Mutating a nanobody against a Bifidobacterium response regulator

The surface covered by the nanobody consisted of a helix face rich in alanine, the loop following that helix, and a neighboring strand. It offered shallow nonpolar patches, a few charged side chains and backbone groups available for hydrogen bonding. The target was a response regulator from Bifidobacterium, possibly a single domain of it, and the binder was a 125-residue nanobody (VHH). Nothing was measured in the lab: all structures were predicted, and each effect was judged from the modelled interface.

Target sequence: MGGNEPETANVIRIGVLDNDPFALDAMCAMIAAMSRDLRIVWSTGSPAVAIEHCHNAHTRPDVLVLDMALGGITGADVCRRIRRRTSEVGIVCVTSYSTDVYRAEAIAAGAQGLLAKE

Starting nanobody: QVQLVESGGGSVQAGGSLRLSCAASGRTDGIRFMAWFRQAPGKERENVAVILLRTGGTYYAESVKGRFTISRDNAKNTVYLQMNSLKPEDTAVYYCAAYAVDDLGGGDRIWKEYWGQGTQVTVSS

This is the structural model for those sequences.
């Protein structure tokens, strides 16, 4: 929300989850660069925080972008936990690995898609 | 809470060079990355380059790759855009943006964007 940009109804609010702090910043930068219509509203390295944000109507993003590999928990597990209480968040999973390996798991867990990182 | 001031714009002939500066002041410790955007008359504002302040990683729009370089000073309060081999299609108002977080603890980060007022770059044939 800069001084030169009017607030518009076309802004898509993005939350980002990745437990690698350098990957998190890089992913946020790439999302911000893709389109003026994408606005990062929060980012976190904590799956629990991301889930809480998605369940709370005040912090819920329009889209959650999350890494499939989150250390002790998978992105699919995060998707399942979010979907227990809401379908009002679009979920896009990303991975450094082959999308074929993770795609079925991500969709079964309630994600709308899986993209390769980069 | 963050103020951005661009400078270095002007007029040059095609093939020339310019160097833009963007100085950040105020609460700058939360800035994670900075970027240059540009807006030509009748066109949407588009990203030109991005720099990650913690790592120095950079990203460029395809139309400027190899000709433009984004960099930062040692204090990470000023970013630069070195524009070489300028073309008439590079004519635009160039805007600096800064993307900052308020770290609320527990890994929770709330993001804010800050924009400068822009500096005109004009490249004539």
């Amino acid at each position: 929300m800069g001084g030169n940009e009017p607030e518009t109804a076309n802004v898509i609010r993005i939350g980002v989850l990745d437990n690698d702090p350098f990957a998190l910043d890089a992913m946020c930068a790439m999302i911000a660069a893709m389109s003026r219509d994408l606005r990062i509203v929060w980012s976190t390295g904590s799956p629990a925080v991301a889930i809480e944000h998605c369940h709370n109507a005040h912090t819920r993003p329009d889209v959650l972008v999350l890494d499939m590999a989150l250390g002790g928990i998978t992105g699919a597990d995060v998707c399942r936990r979010i979907r227990r209480r809401t379908s009002e968040v679009g979920i896009v999973c990303v991975t450094s690995y082959s999308t074929d390996v993770y795609r079925a798991e991500a969709i079964a867990a309630g994600a709308q898609g899986l993209l390769a990182k980069e | 809470q963050v103020q951005l001031v661009e400078s270095g714009g002007g007029s040059v002939q095609a093939g020339g060079s310019l160097r833009l500066s963007c100085a950040a002041s105020g609460r700058t410790d939360g800035i994670r990355f900075m970027a240059w955007f540009r807006q030509a008359p009748g066109k949407e504002r588009e990203n030109v380059a991005v720099i990650l302040l913690r790592t120095g990683g950079t990203y460029y729009a395809e139309s400027v790759k190899g000709r433009f370089t984004i960099s930062r000073d040692n204090a990470k309060n000023t970013v630069y855009l070195q524009m070489n081999s300028l073309k008439p299609e590079d004519t635009a108002v160039y805007y600096c943006a800064a993307y900052a977080v308020d770290d609320l603890g527990g890994g929770d980060r709330i993001w804010k964007e800050y924009w400068g007022q822009g500096t005109q770059v004009t490249v004539s044939s």

Residues were numbered sequentially along each chain, without an antibody numbering scheme. At the start, the binder's CDR1 and CDR2 loops lay against the target helix from F22 to A32, CDR3 ran along the target strand from I40 to T44, and several framework residues met the target's R36. Each variant carried one mutation in the nanobody and was compared with the working design, the best one up to that point.

The first variant was G106N in CDR3, where the glycine had only grazed the target's T44 and S46. It came out ahead in the prediction and became the working design. The asparagine itself just brushed the target's V49, while the binder's nearby D108 gained packing against the target's H53. Asparagine allows less backbone freedom than glycine and may have adjusted the loop, but its own contacts did not explain the gain.

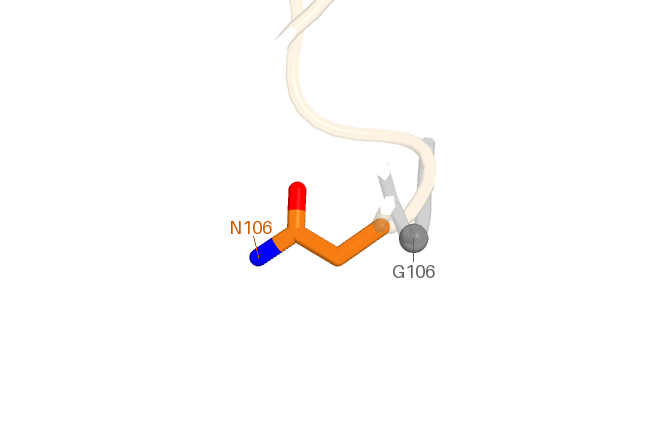
Close-up of G106N, in a scheme with the old side chain gray, the new one orange and target residues blue, although none lies close enough to be drawn here. In every panel, a dashed line is a polar contact in that particular model; the text counts only contacts that most of the models share.

F33H changed a CDR1 phenylalanine that had rested on C28, A29 and A32 of the target helix. The variant fell far behind in the prediction, and the nanobody could no longer be placed on the target with confidence. Histidine keeps a flat ring but is smaller and more polar, which probably suited this nonpolar patch poorly.

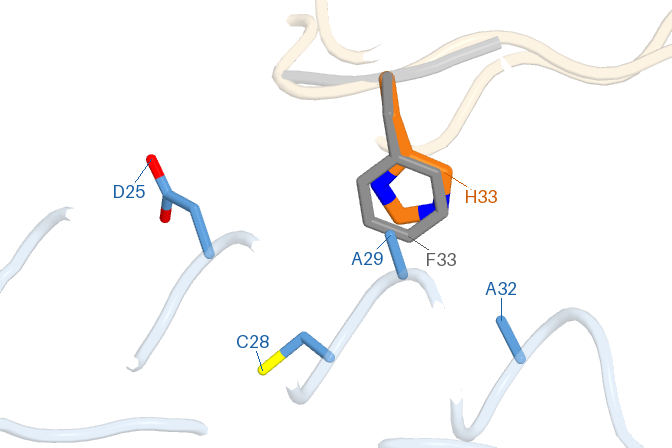
Close-up of F33H with the target's D25, C28, A29 and A32.

F33W put a larger aromatic ring in place of the same phenylalanine, over the target's C28, A29 and A32. It underperformed in silico by a wide margin and gave no reliable binding arrangement. Aromatic character alone was evidently insufficient, and the indole may have been too bulky for the space between the nanobody and the helix.

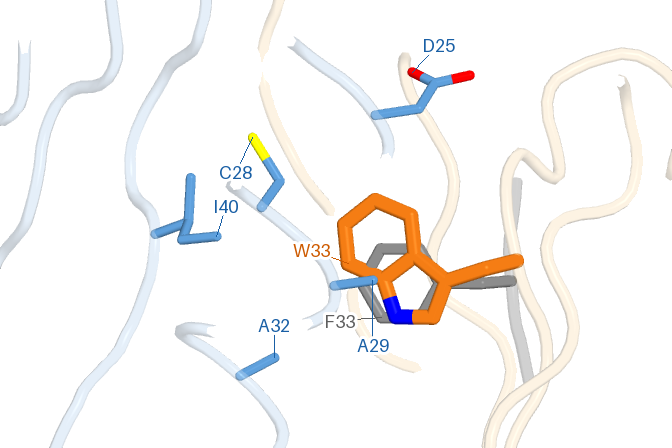
Close-up of F33W with the target's D25, C28, A29, A32 and I40.

F33S exchanged the ring on that helix patch for a small hydroxyl side chain. This variant was predicted to bind far more weakly. The serine touched the target's A29 and hydrogen-bonded to its backbone, but no longer reached C28 or A32. The binder's F37 picked up the target's A33, while its R32 lost packing on D25, its D108 left V49, and its W111 lost a backbone hydrogen bond with V41. Removing the ring seemed to have shifted the whole interface, at a cost that the new hydrogen bond did not repay.

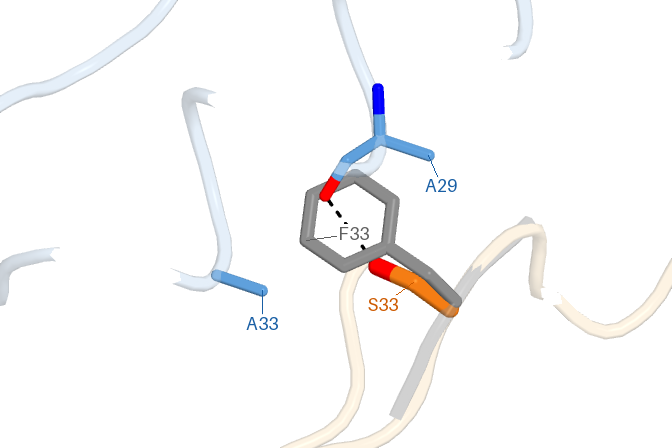
Close-up of F33S with the target's A29 and A33, the old binder laid onto the new pose.

In CDR2, L52V shortened a leucine that had sat against the target's A26. The variant came out behind in the prediction. Valine lost that contact and only skimmed the target's A29, although the binder's V50 gained packing on A33. Alanine projects very little from a helix, so the extra reach of leucine was probably needed to meet it.

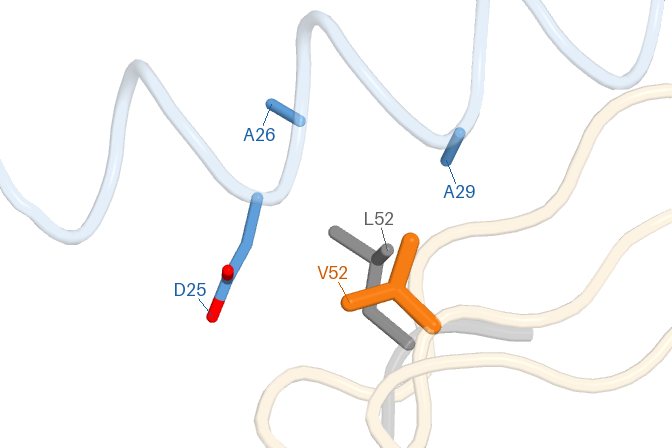
Close-up of L52V with the target's D25, A26 and A29.

D108A removed a CDR3 carboxylate that had lain against the target's V49 and H53 and formed a hydrogen bond with H53. It outperformed the working design in silico and was carried forward alongside G106N. The alanine made only light contact with the target's S43, T44, V49 and H53, and the framework's R45 gained a hydrogen bond to the backbone of the target's N4. Holding a charge beside a nonpolar valine may have cost more in lost water contacts than the bond to H53 returned.

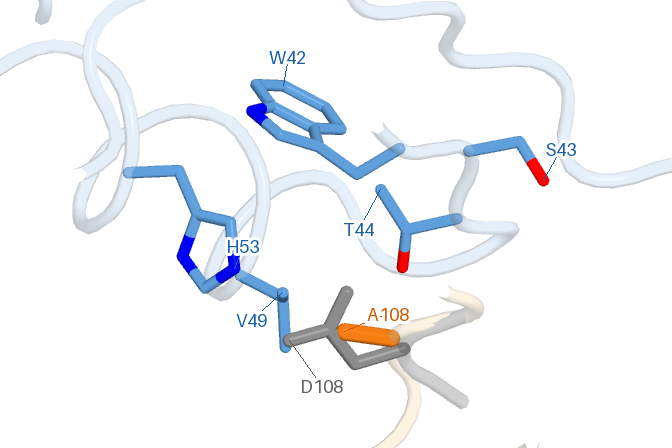
Close-up of D108A with the target's W42, S43, T44, V49 and H53.

F33L placed a flexible aliphatic side chain where the CDR1 phenylalanine had covered the target's C28, A29 and A32. The prediction put it far behind the working design, with no dependable placement of the nanobody. Leucine is nonpolar, so the result suggested that this patch also needed the breadth and flatness of a phenyl ring.

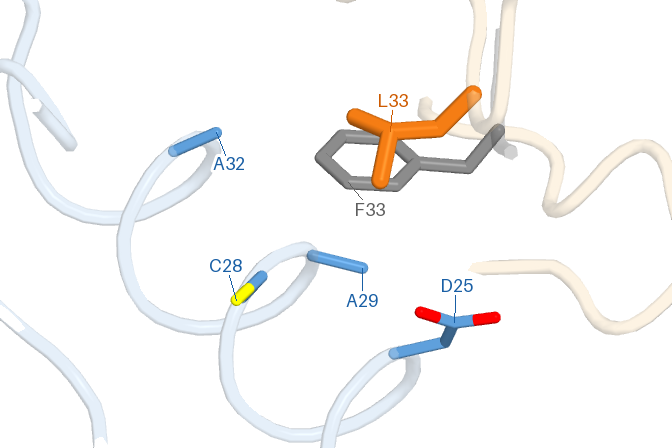
Close-up of F33L with the target's D25, C28, A29 and A32.

F33I substituted a side chain branched close to the backbone for the same ring on C28, A29 and A32. Predicted binding was much weaker, and the position of the nanobody was uncertain. Together with the earlier substitutions, this pointed to a close fit at position 33, since smaller, larger, more polar and aliphatic replacements had all fared badly.

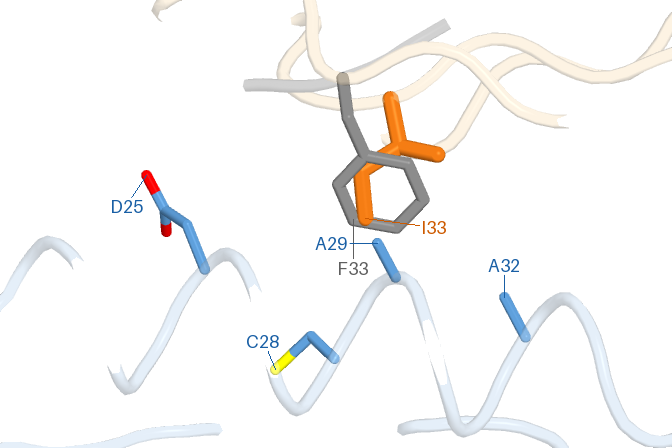
Close-up of F33I with the target's D25, C28, A29 and A32.

L52F enlarged the CDR2 leucine that had touched the target's A26. This variant underperformed heavily in silico. The phenylalanine lay against both A26 and A29, but the binder's R32 lost its packing on D25 and its F37 lost R36. The binder's E113 also moved away from the like-charged E5 of the target, which did not compensate. The ring probably nudged the nanobody out of position, so extra local contact came at the expense of the wider fit. Leucine appeared well sized between valine and phenylalanine.

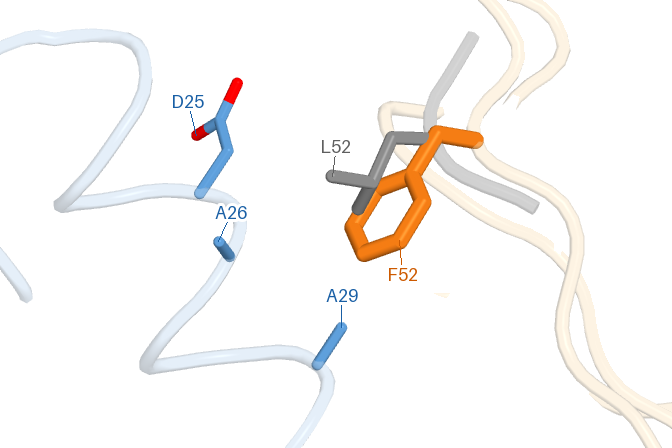
Close-up of L52F with the target's D25, A26 and A29.

Y99T replaced a CDR3 tyrosine that had leaned on the target's A32, near the end of the helix. The variant was predicted to bind much more weakly, and no trustworthy complex emerged. Threonine retains a hydroxyl but is far shorter, and it probably could not span the distance to A32.

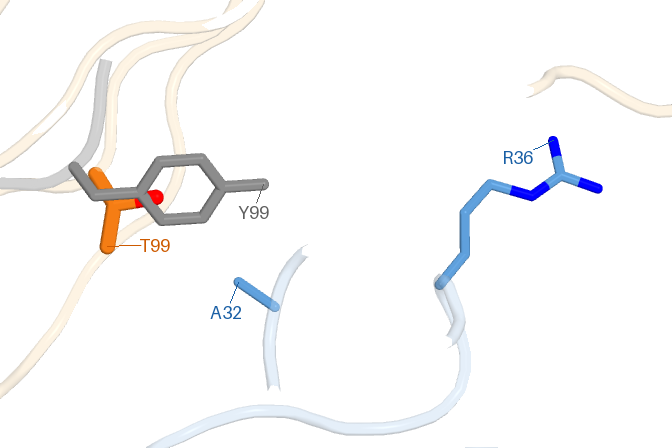
Close-up of Y99T with the target's A32 and R36.

Y99I offered the target's A32 a purely nonpolar side chain in place of that tyrosine. It too came out far behind in the prediction and lacked a well-defined placement. Both replacements were shorter than tyrosine, branched near the backbone and without a ring. The long aromatic side chain therefore seemed important, although these variants did not separate the role of the ring from that of the hydroxyl at its tip.

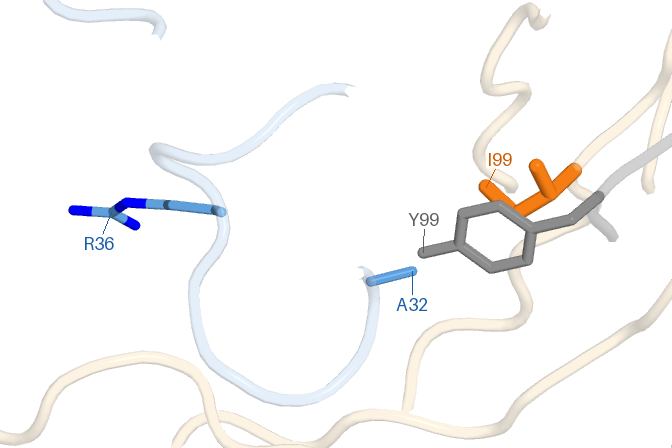
Close-up of Y99I with the target's A32 and R36.

W111P changed a CDR3 tryptophan that had spread across the target's C28, I40, V41, W42 and S43, with a backbone hydrogen bond to V41 and another hydrogen bond to S43. The variant was predicted to bind more tightly and became the working design, retaining G106N and D108A. Proline kept packing only on I40 and V41, and it has no backbone NH to donate. However, the binder's R109 gained packing on the target's L24 and S43 and a further hydrogen bond to S43. Removing the indole may have let the arginine settle against the strand, while proline may have stiffened the loop. Extensive contacts had not made the tryptophan essential.

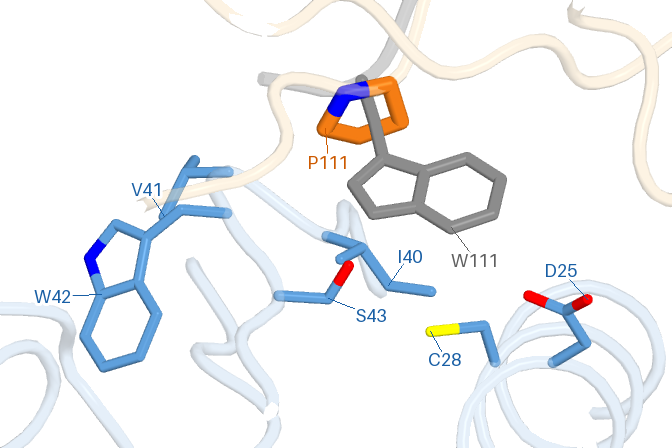
Close-up of W111P with the target's D25, C28, I40, V41, W42 and S43.

G107Y added a large side chain to a CDR3 glycine whose backbone had hydrogen-bonded to the target's T44. It underperformed the working design in silico. The tyrosine kept that bond, added a backbone hydrogen bond with the target's G45 and rested on S46, so its contacts did not account for the decline. One possibility was that the loop favored a backbone shape more easily adopted by glycine.

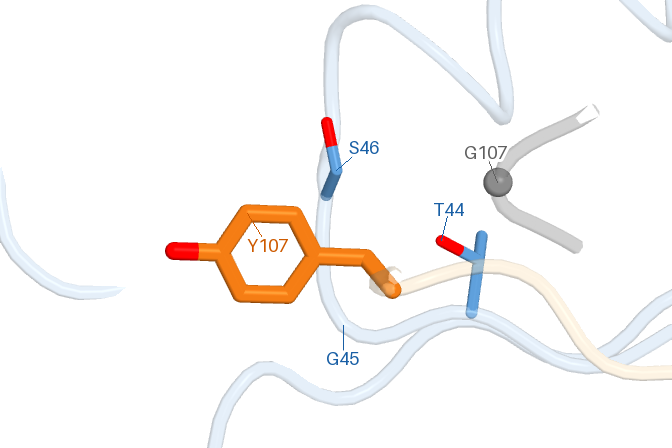
Close-up of G107Y with the target's T44, G45 and S46, the old binder laid onto the new pose.

N106G restored the original glycine where the asparagine had been lightly touching the target's V49 and H53. The variant came out about level in the prediction, and the working design kept N106. The glycine still grazed V49, while the binder's R32 lost its salt bridge with the target's D25. The earlier advantage of asparagine was thus not evident once A108 and P111 were present, suggesting that it depended on the rest of the loop.

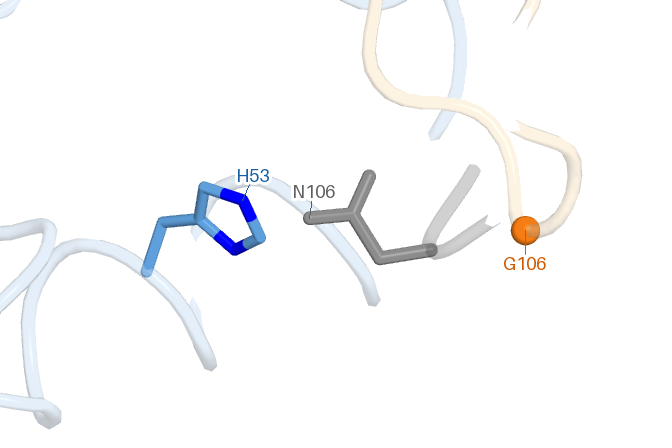
Close-up of N106G with the target's H53.

D29S removed a negative charge from a CDR1 position that had no persistent contact with the target. Predicted binding was essentially unchanged, and the mutation was not kept. The serine did not engage the target either, consistent with a position outside the interface.

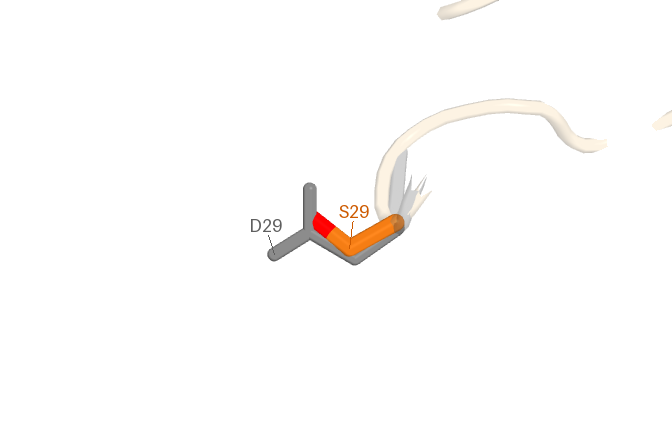
Close-up of D29S, with no target residue close enough to be drawn.

G30S added a small side chain to the adjacent CDR1 glycine, which had also made no lasting contact with the target. It performed about the same in silico and was not adopted. The serine found no steady partner, and the binder's R32 lost its salt bridge with the target's D25. That bridge had now disappeared in two neutral variants, so it probably contributed little.

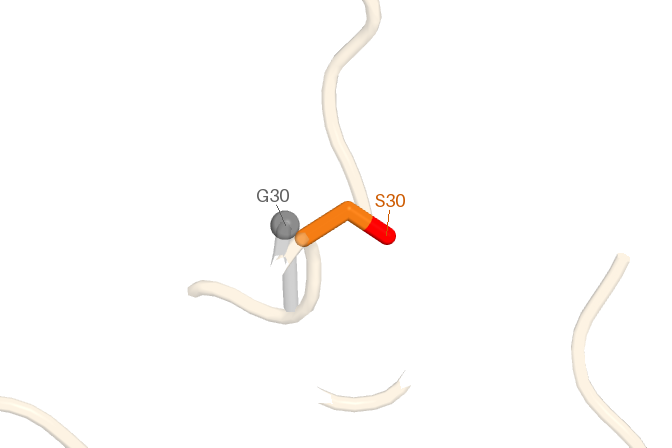
Close-up of G30S, with no target residue close enough to be drawn.

The best design overall carried G106N, D108A and W111P, all in CDR3. It came out far ahead of the starting nanobody in the prediction, with a confidently modelled interface.

Final nanobody: QVQLVESGGGSVQAGGSLRLSCAASGRTDGIRFMAWFRQAPGKERENVAVILLRTGGTYYAESVKGRFTISRDNAKNTVYLQMNSLKPEDTAVYYCAAYAVDDLGNGARIPKEYWGQGTQVTVSS

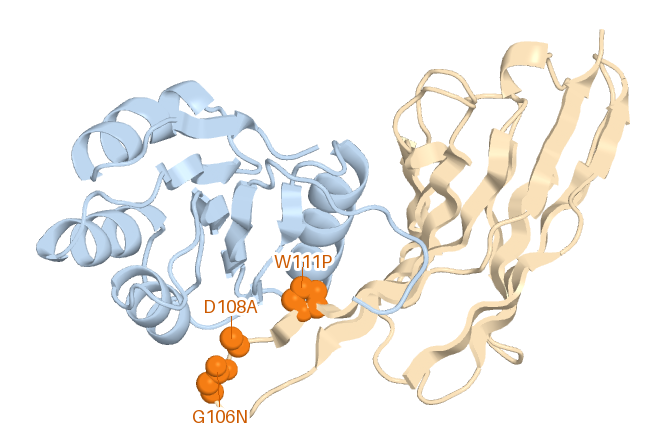
The whole final complex, with the target pale blue, the binder pale orange and the side chains that differ from the start shown as orange spheres.

Taken together, the predictions favored closely fitted nonpolar side chains against the target helix: phenylalanine at binder position 33 over C28, A29 and A32, leucine at 52 against A26, and tyrosine at 99 against A32, which in the final model also hydrogen-bonded to R36. Along the target strand they favored a compact CDR3, with glycine at 107 bonding to T44, alanine rather than aspartate at 108 near V49, and proline rather than tryptophan at 111 on I40 and V41. Binder positions 29, 30 and, in the final loop, 106 tolerated the changes tried.

Charged contacts also featured in the final model, although mutation never tested them directly. The binder's R54 and R109 paired with the target's D25, R109 also hydrogen-bonded to S43, and the binder's E113 paired with R36. The predictions argued against changing the size or shape of the side chains at 33, 52 and 99 in the ways tried, against bulk at 107, and against assuming that a residue with more contacts would make a better design.